Mutating a nanobody against a PepSY domain-containing protein

The site on this PepSY domain-containing protein from Hyphomicrobiales posed a mixed chemical problem. Small and branched hydrophobic side chains lay beside acidic and basic ones, and much of the surface was loop, where backbone groups can be left exposed. A binder would have to cover the nonpolar parts without leaving nearby polar groups short of partners.

The target sequence: MPVPRITTALILLGCLVAPGQASLGADRSPRACLTRAEQRDAIAERKAIPLAAAIKLLRERGRRGEVVRADLCKRDDKLVYELTLLGRNGKVARVEIDAGNGEPISGL

The starting binder, a nanobody (VHH) of 113 residues: QVQLVESGGGLVQPGRSLRLSCAASGYTLGGGYLAWYRQAPGKQRELVASIDYDGSTNYADSVKGRFTISRDNGKNTVYLQMNSLKPEDTAVYYCNVNYTDYWGQGTQVTVSS

Predicted complex (target, then binder):
Amino acid sequence: MPVPRITTALILLGCLVAPGQASLGADRSPRACLTRAEQRDAIAERKAIPLAAAIKLLRERGRRGEVVRADLCKRDDKLVYELTLLGRNGKVARVEIDAGNGEPISGL
Amino acid sequence: QVQLVESGGGLVQPGRSLRLSCAASGYTLGGGYLAWYRQAPGKQRELVASIDYDGSTNYADSVKGRFTISRDNGKNTVYLQMNSLKPEDTAVYYCNVNYTDYWGQGTQVTVSS
């Protein structure tokens, strides 16, 4: 009978321990917001317009204030820029923009 | 929900022109990336023309100088002007937004003597 001392001893163990499980607990993006790498990829793939372009369109609609926070997040099979604007008088406004076309989302 | 409706196709002789339209409903085209694709029988769908958020355009080499993409946000519509049509332009033409999986039924263009 063949005695394939082969194999068995292999490794398979190492593979089972590593997969994905360890990484799952580290990411706590509560709104499924994209990392900077993912944001860059989405823009390169034309799934989102660049942030600067979205802000430019916002200015053209008369919105003012300094953008002090900007996140690109997933919502219902679309990408949304979630912006925080700081006005000259210290007022804070939150604005959401469809990242695919630069249009404001309802509720503005 | 989102609907894209292509129109303006037909049967034409070589050297003639057609203007394709893609009307969007349930979605505002805005500053988004817009494209025309075409698919001939037995071939893969290919990019024909695109217009980016800043208005810059790109064309397949086979259509440069003959085709023009444009956008009218007032009518929520993207156009493809096709001049000097050739038999090899025969295909179903589709519009697409933002590399999505949204595809309409397309519009048939047939260039034949």

All structures and binding effects described here were computed rather than measured, and they may be mistaken. Residues are numbered sequentially along each chain, not by an antibody scheme. Every mutation was made in the binder, and each variant was compared with the parent sequence, meaning the best design up to that point.

The first variant was Gly31Arg, in CDR1. The starting design had no reliable pose on the target, so the glycine had no contacts that could be assigned. In predicted binding, the Gly31Arg variant was improved, and it became the parent sequence. Arg31 packed on target Leu57 and made a backbone-to-backbone hydrogen bond with target Asn101. That bond does not require an arginine, but the long side chain may have helped by laying its methylene groups against the leucine, and replacing a glycine may also have steadied the loop.

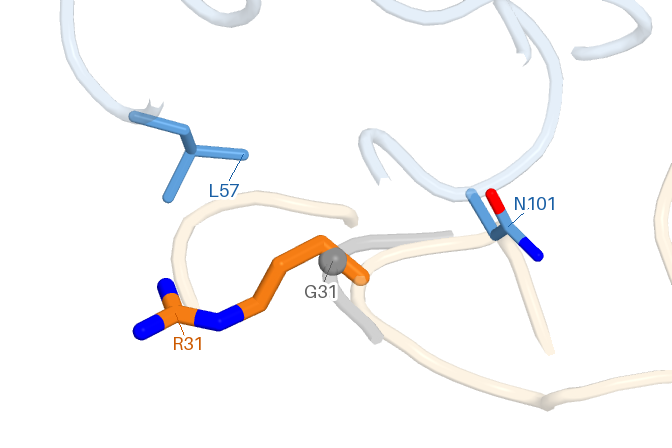
Gly31Arg with target Leu57 and Asn101, showing the old side chain in gray, the new one in orange and target residues in blue, as in all the close-ups. These views use one predicted model apiece and draw its polar contacts as dashes; only those that persist from model to model count as bonds in the text.

Tyr33Trp+Tyr53Ile changed two aromatic residues. Tyr33 in CDR1 had packed on target Arg46, while Tyr53 in CDR2 had rested on target Ile49, Pro50 and Ala53. The pair was evaluated for its computed effect on binding, and the call was strongly unfavorable. The model could no longer place the binder with confidence. Either a larger ring at 33 or the missing ring at 53 could have been responsible.

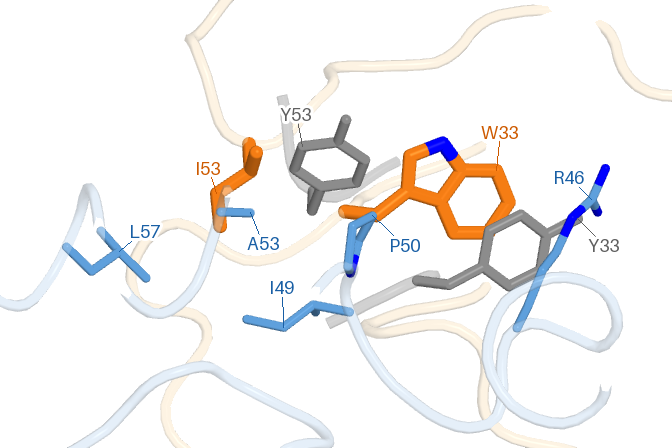
Tyr33Trp+Tyr53Ile with target Arg46, Ile49, Pro50, Ala53 and Leu57.

Tyr53Ile was then tried alone, replacing the ring that covered target Ile49, Pro50 and Ala53. This binder was expected to bind far less avidly than the parent sequence. It too lacked a dependable pose, so this mutation was enough to account for the previous result, leaving the effect of Trp33 unknown. Isoleucine is hydrophobic, but its short, branched shape probably could not replace a flat ring lying across a proline and its neighbors.

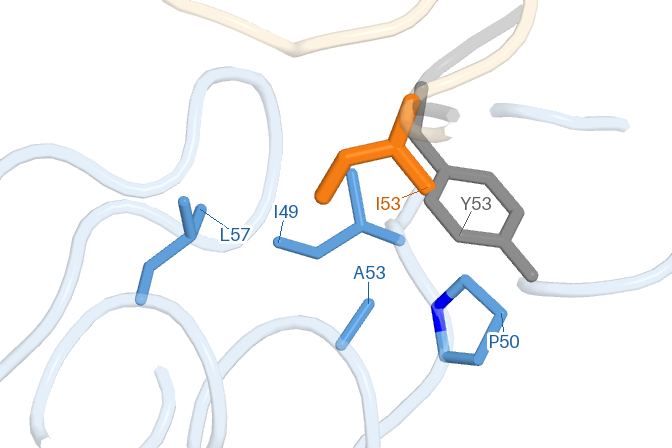
Tyr53Ile with target Ile49, Pro50, Ala53 and Leu57.

Arg31Leu+Gly32Leu put two leucines into CDR1. Arg31 had contacted target Leu57 and Asn101, and Gly32 had only grazed target Gly100 and Asn101. The predicted verdict was a large loss. No trustworthy complex emerged. Leucine at 31 may have lacked the reach of arginine, or a side chain at 32 may have crowded the target loop; the two effects could not be separated.

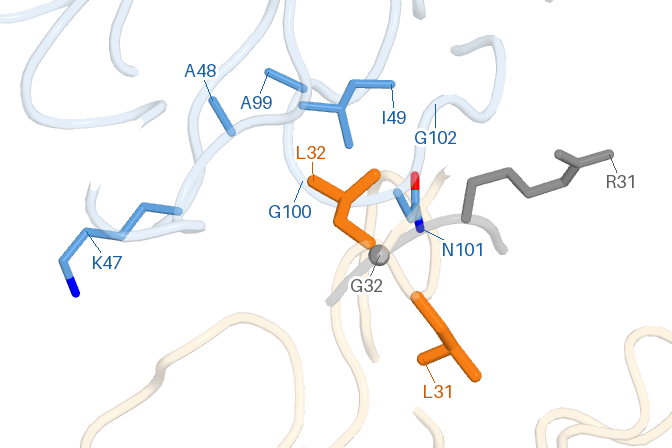
Arg31Leu+Gly32Leu laid onto the parent's pose, with target Lys47 to Ile49 and Ala99 to Gly102.

Gly30Phe+Gly32Pro replaced the glycines on either side of Arg31. Gly30 had lightly touched target Asn101 and Glu103, and Gly32 had brushed target Gly100 and Asn101. Following these mutations, modelled binding was sharply reduced. The pose became uncertain. Glycine permits backbone angles that other residues disfavor, and proline also removes an amide hydrogen, so the loop may have been unable to keep its shape. The bulk of phenylalanine could have contributed as well.

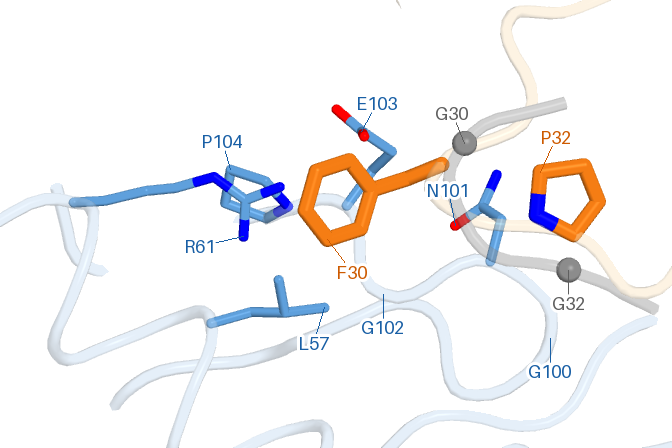
Gly30Phe+Gly32Pro laid onto the parent's pose, with target Leu57, Arg61 and Gly100 to Pro104.

Arg31Leu+Asn98Pro paired a CDR1 mutation with one in CDR3. Arg31 had engaged target Leu57 and Asn101, while binder Asn98 had hydrogen-bonded to the backbone of target Arg46 and Gly100 and packed on the latter. As far as binding could be predicted, the variant was severely impaired. It had no well-defined placement. Proline cannot donate the hydrogen bonds that an asparagine can, which offered one explanation, although the arginine had been removed too.

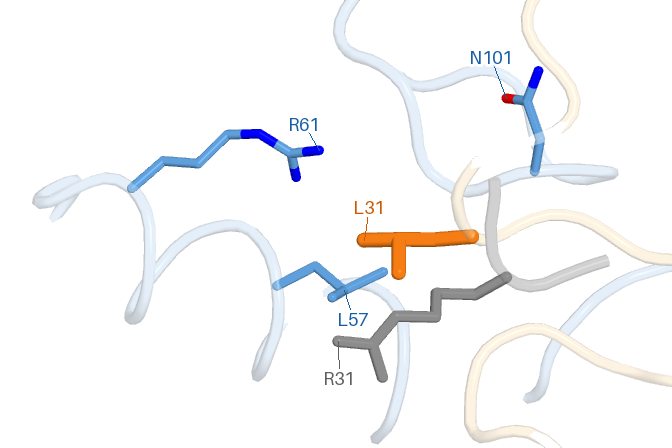
Arg31Leu with target Leu57, Arg61 and Asn101.

In Tyr27Trp+Arg31Ser, both mutations fell in CDR1. Tyr27 had packed on target Asn101, the same residue whose backbone paired with that of Arg31 beside its contact with target Leu57. The computed assessment of binding was highly unfavorable. Again no pose could be relied on. Serine was probably too short to reach Leu57, and tryptophan may have fitted poorly at Asn101. Each replacement of Arg31 so far had fared badly, but always alongside another mutation.

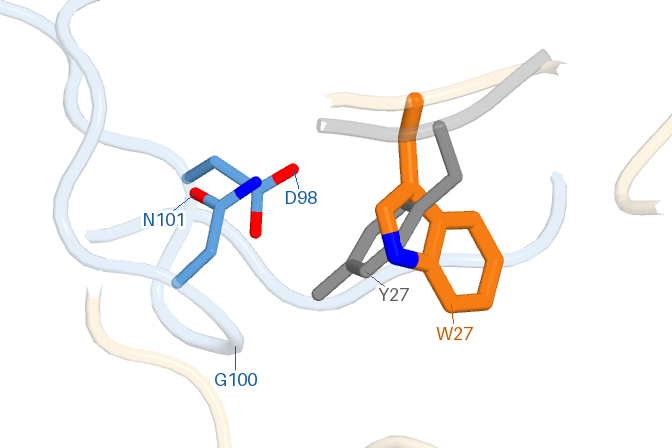
Tyr27Trp laid onto the parent's pose, with target Asp98, Gly100 and Asn101.

Tyr53Met+Tyr99Ser removed the ring over target Ile49, Pro50 and Ala53, together with a CDR3 tyrosine that made only marginal contact with target Lys47. The resulting binder was predicted to hold the target much less avidly than the parent sequence. The model found no convincing arrangement for it. Because Tyr53 had made the more substantial contacts, its removal seemed the likelier cause.

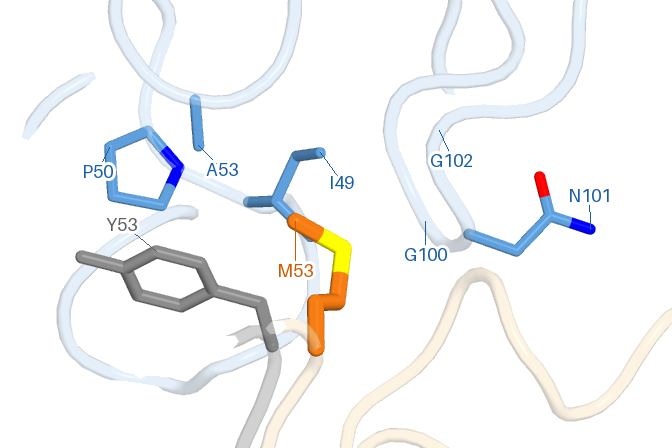
Tyr53Met laid onto the parent's pose, with target Ile49, Pro50, Ala53 and Gly100 to Gly102.

Tyr53Met by itself changed only the side chain on the target's Ile49, Pro50 and Ala53 patch. The computed verdict was a heavy loss. A reliable pose was absent even with Tyr99 in place. Neither flexible methionine nor branched isoleucine had substituted for tyrosine, which suggested that the patch needed a broad aromatic face and that hydrophobicity alone was insufficient.

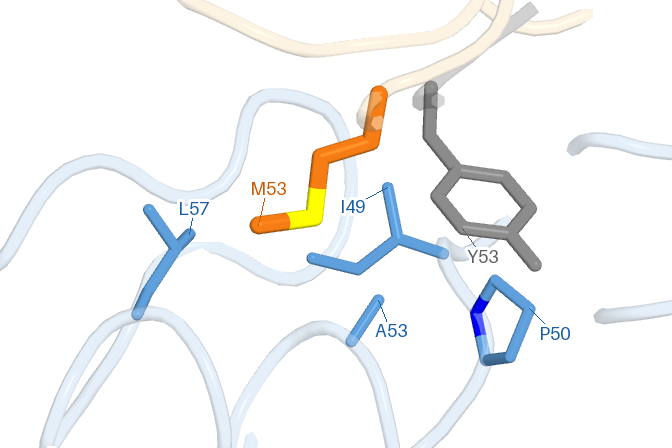
Tyr53Met with target Ile49, Pro50, Ala53 and Leu57.

Tyr99Asn+Thr100Ile altered neighboring CDR3 residues. Tyr99 had just reached target Lys47, and binder Thr100 had no consistent contact. After these mutations, predicted binding was greatly enhanced, and the variant became the parent sequence. Asn99 hydrogen-bonded to the backbone of target Glu45, and its own backbone bonded to target Lys47, which Ile100 only skimmed. The new contacts pointed to the asparagine, a compact amide suited to exposed backbone, although this pair did not isolate it.

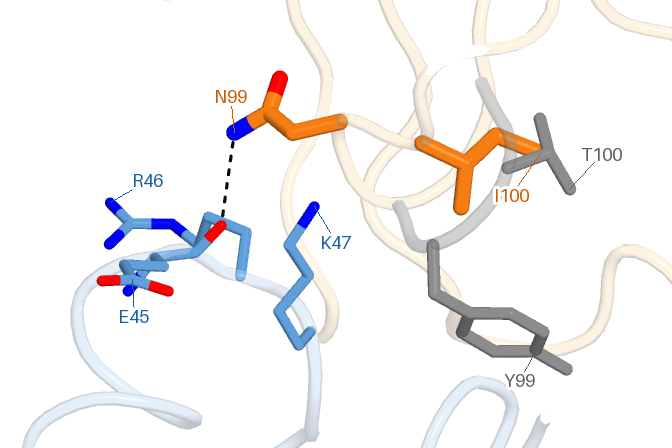
Tyr99Asn+Thr100Ile with target Glu45, Arg46 and Lys47, the old binder laid onto the new pose.

Thr28Lys+Gly30Leu returned to CDR1. Thr28 had made a backbone hydrogen bond to target Asn101 and packed on target Glu103, and Gly30 had sat at the edge of both. In modelled binding, the variant was essentially unchanged, so the parent sequence stayed. Lys28 kept the threonine's contacts and added a salt bridge to Glu103, while Leu30 packed on both target residues. Binder Tyr27 also gained hydrogen bonds to target Asp98 and the backbone of Asn101. These additions did not explain the flat result, though exposed polar interactions often barely repay the cost of displacing water.

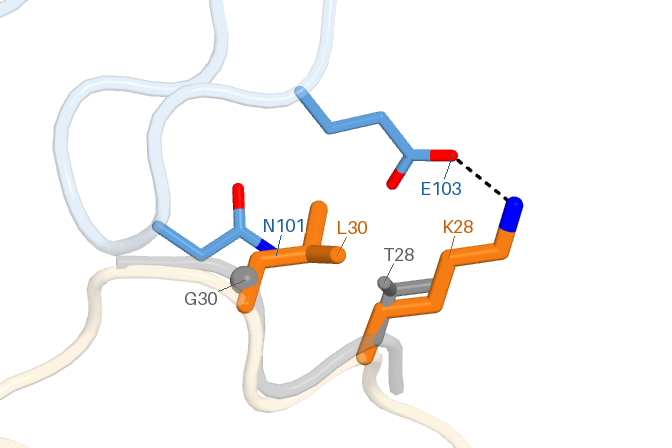
Thr28Lys+Gly30Leu with target Asn101 and Glu103.

Asn99Ser shortened the binder residue that had hydrogen-bonded to target Glu45 and Lys47. Its effect on binding was computed, and the call was unfavorable. Ser99 made neither bond and only brushed target Arg46 and Lys47. With tyrosine also having lacked those bonds, the comparison suggested that the length and geometry of the asparagine amide mattered more than polarity alone.

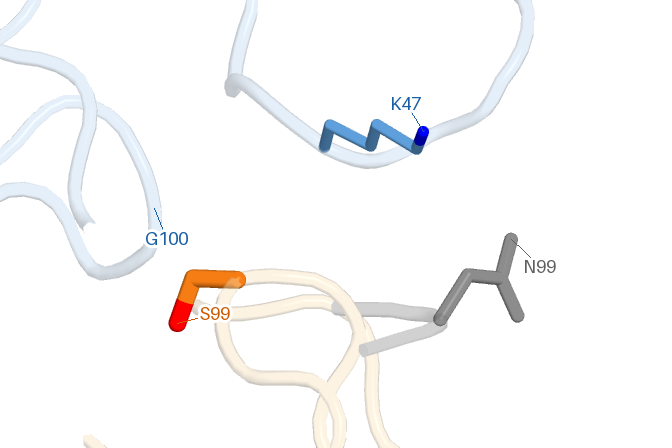
Asn99Ser with target Lys47 and Gly100, the old binder laid onto the new pose.

Gly32Phe+Ile100Tyr introduced two rings. Gly32 had made slight contact with target Gly100 and Asn101, and binder Ile100 with target Lys47. The variant was expected to bind far less avidly than the parent sequence. Its position on the target could not be established. Leucine, proline and phenylalanine at 32 had now all appeared in variants that lost the pose, consistent with little room there, though none had been tested alone.

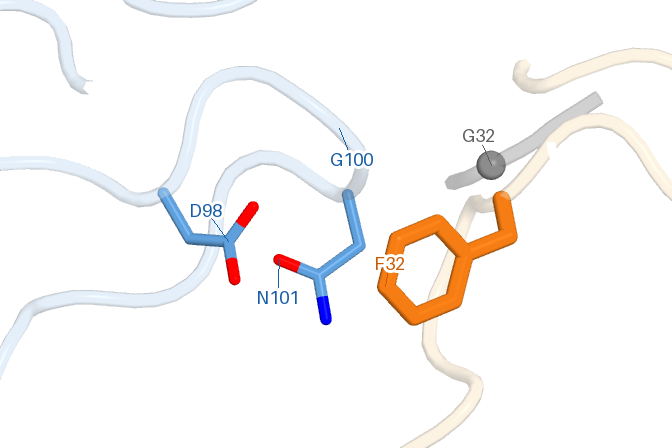
Gly32Phe with target Asp98, Gly100 and Asn101.

Asn58Lys changed a CDR2 residue that had no lasting contact with the target. The predicted verdict was a gain, and the mutation was carried into the parent sequence. Lys58 had no lasting contact either, so the interface offered no explanation for the improvement.

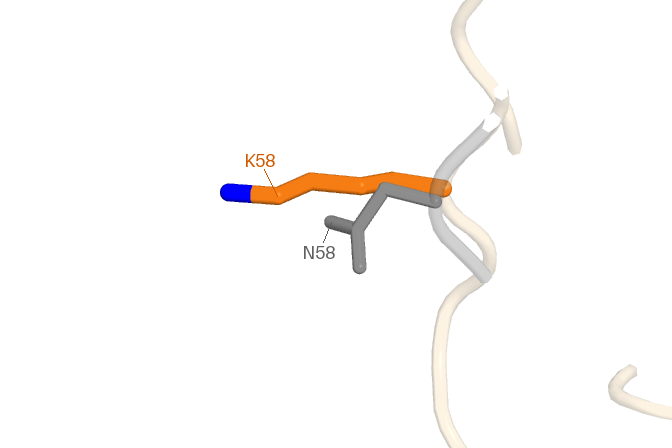
Asn58Lys, with no target residue near enough to be drawn.

Tyr33Phe+Ile100Thr removed a hydroxyl from the ring that packed on target Arg46 and restored threonine at binder position 100, where the isoleucine by then made no regular contact. Following the pair, computed binding was about the same, and the parent sequence was retained. Phe33 still packed on Arg46, and Thr100 stayed clear of the target. Unless the two effects canceled, the hydroxyl was dispensable and Ile100 had contributed little to the earlier CDR3 gain.

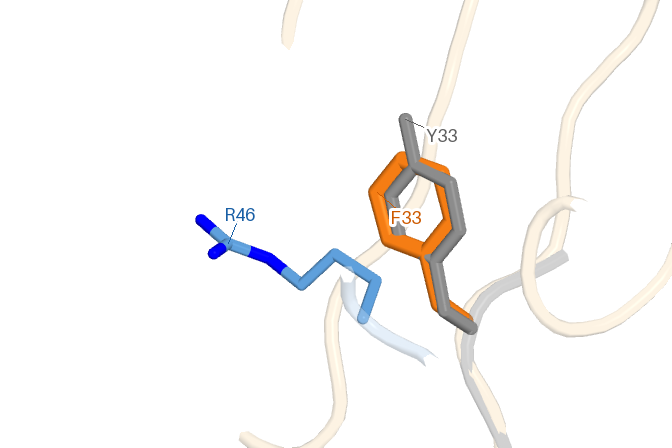
Tyr33Phe with target Arg46.

Leu29Ile+Asp52Trp changed a CDR1 leucine that grazed target Asn101 and a CDR2 aspartate that packed on target Arg46 and formed a salt bridge with it. Predicted binding was improved, and both mutations were kept. Ile29 touched Asn101 as lightly as leucine had, whereas Trp52 packed on target Ile43, Arg46 and Pro50. The broad indole plausibly buried enough surface to outweigh the lost salt bridge, although it was not tested alone. Binder Lys58 now lay close to target Arg46, a potentially repulsive pairing of like charges.

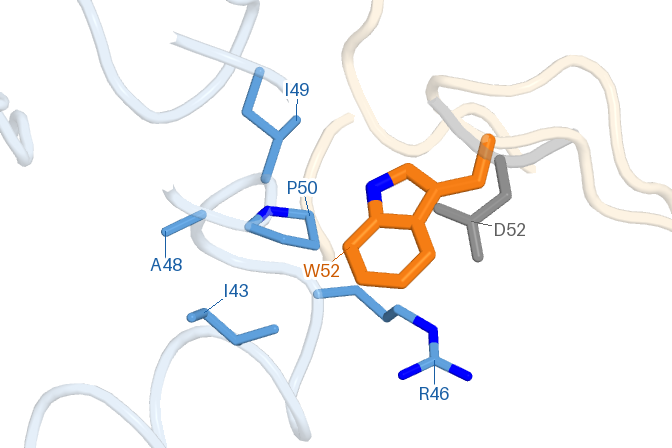
Asp52Trp with target Ile43, Arg46, Ala48, Ile49 and Pro50.

The best design overall was therefore Leu29Ile+Gly31Arg+Asp52Trp+Asn58Lys+Tyr99Asn+Thr100Ile. It was predicted to bind far better than the starting nanobody, and its interface was modelled with confidence.

Its sequence: QVQLVESGGGLVQPGRSLRLSCAASGYTIGRGYLAWYRQAPGKQRELVASIWYDGSTKYADSVKGRFTISRDNGKNTVYLQMNSLKPEDTAVYYCNVNNIDYWGQGTQVTVSS

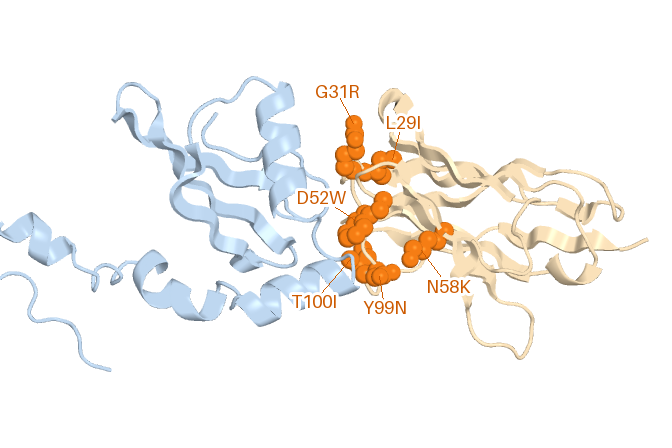
The whole final complex, with the target in pale blue, the binder in pale orange and the side chains that differ from the start as orange spheres.

Taken together, the predictions favored aromatic rings over the target's hydrophobic residues and Arg46. Tyr53 on target Ile49, Pro50 and Ala53 was the clearest requirement, joined by Trp52 across target Ile43, Arg46 and Pro50 and by tyrosine or phenylalanine at binder position 33. Along the target's loops they favored hydrogen bonds involving backbone: binder Asn99 to target Glu45 and Lys47, binder Asn98 to target Gly100, and the main chain of binder residues 28 and 31 to target Asn101. Binder Tyr27 packed on that same asparagine, and the long side chain of Arg31 lay against target Leu57. Lysine at binder position 58 was preferred to asparagine for reasons that remained unclear.

The predictions argued against isoleucine or methionine at binder position 53 and serine at 99. Less firmly, since the mutations came in pairs, they discouraged shortening Arg31, replacing Gly32 or putting proline at 98. Salt bridges appeared to matter less than fit, as one was added at target Glu103 without predicted benefit and another was given up at target Arg46 in a variant computed to bind better.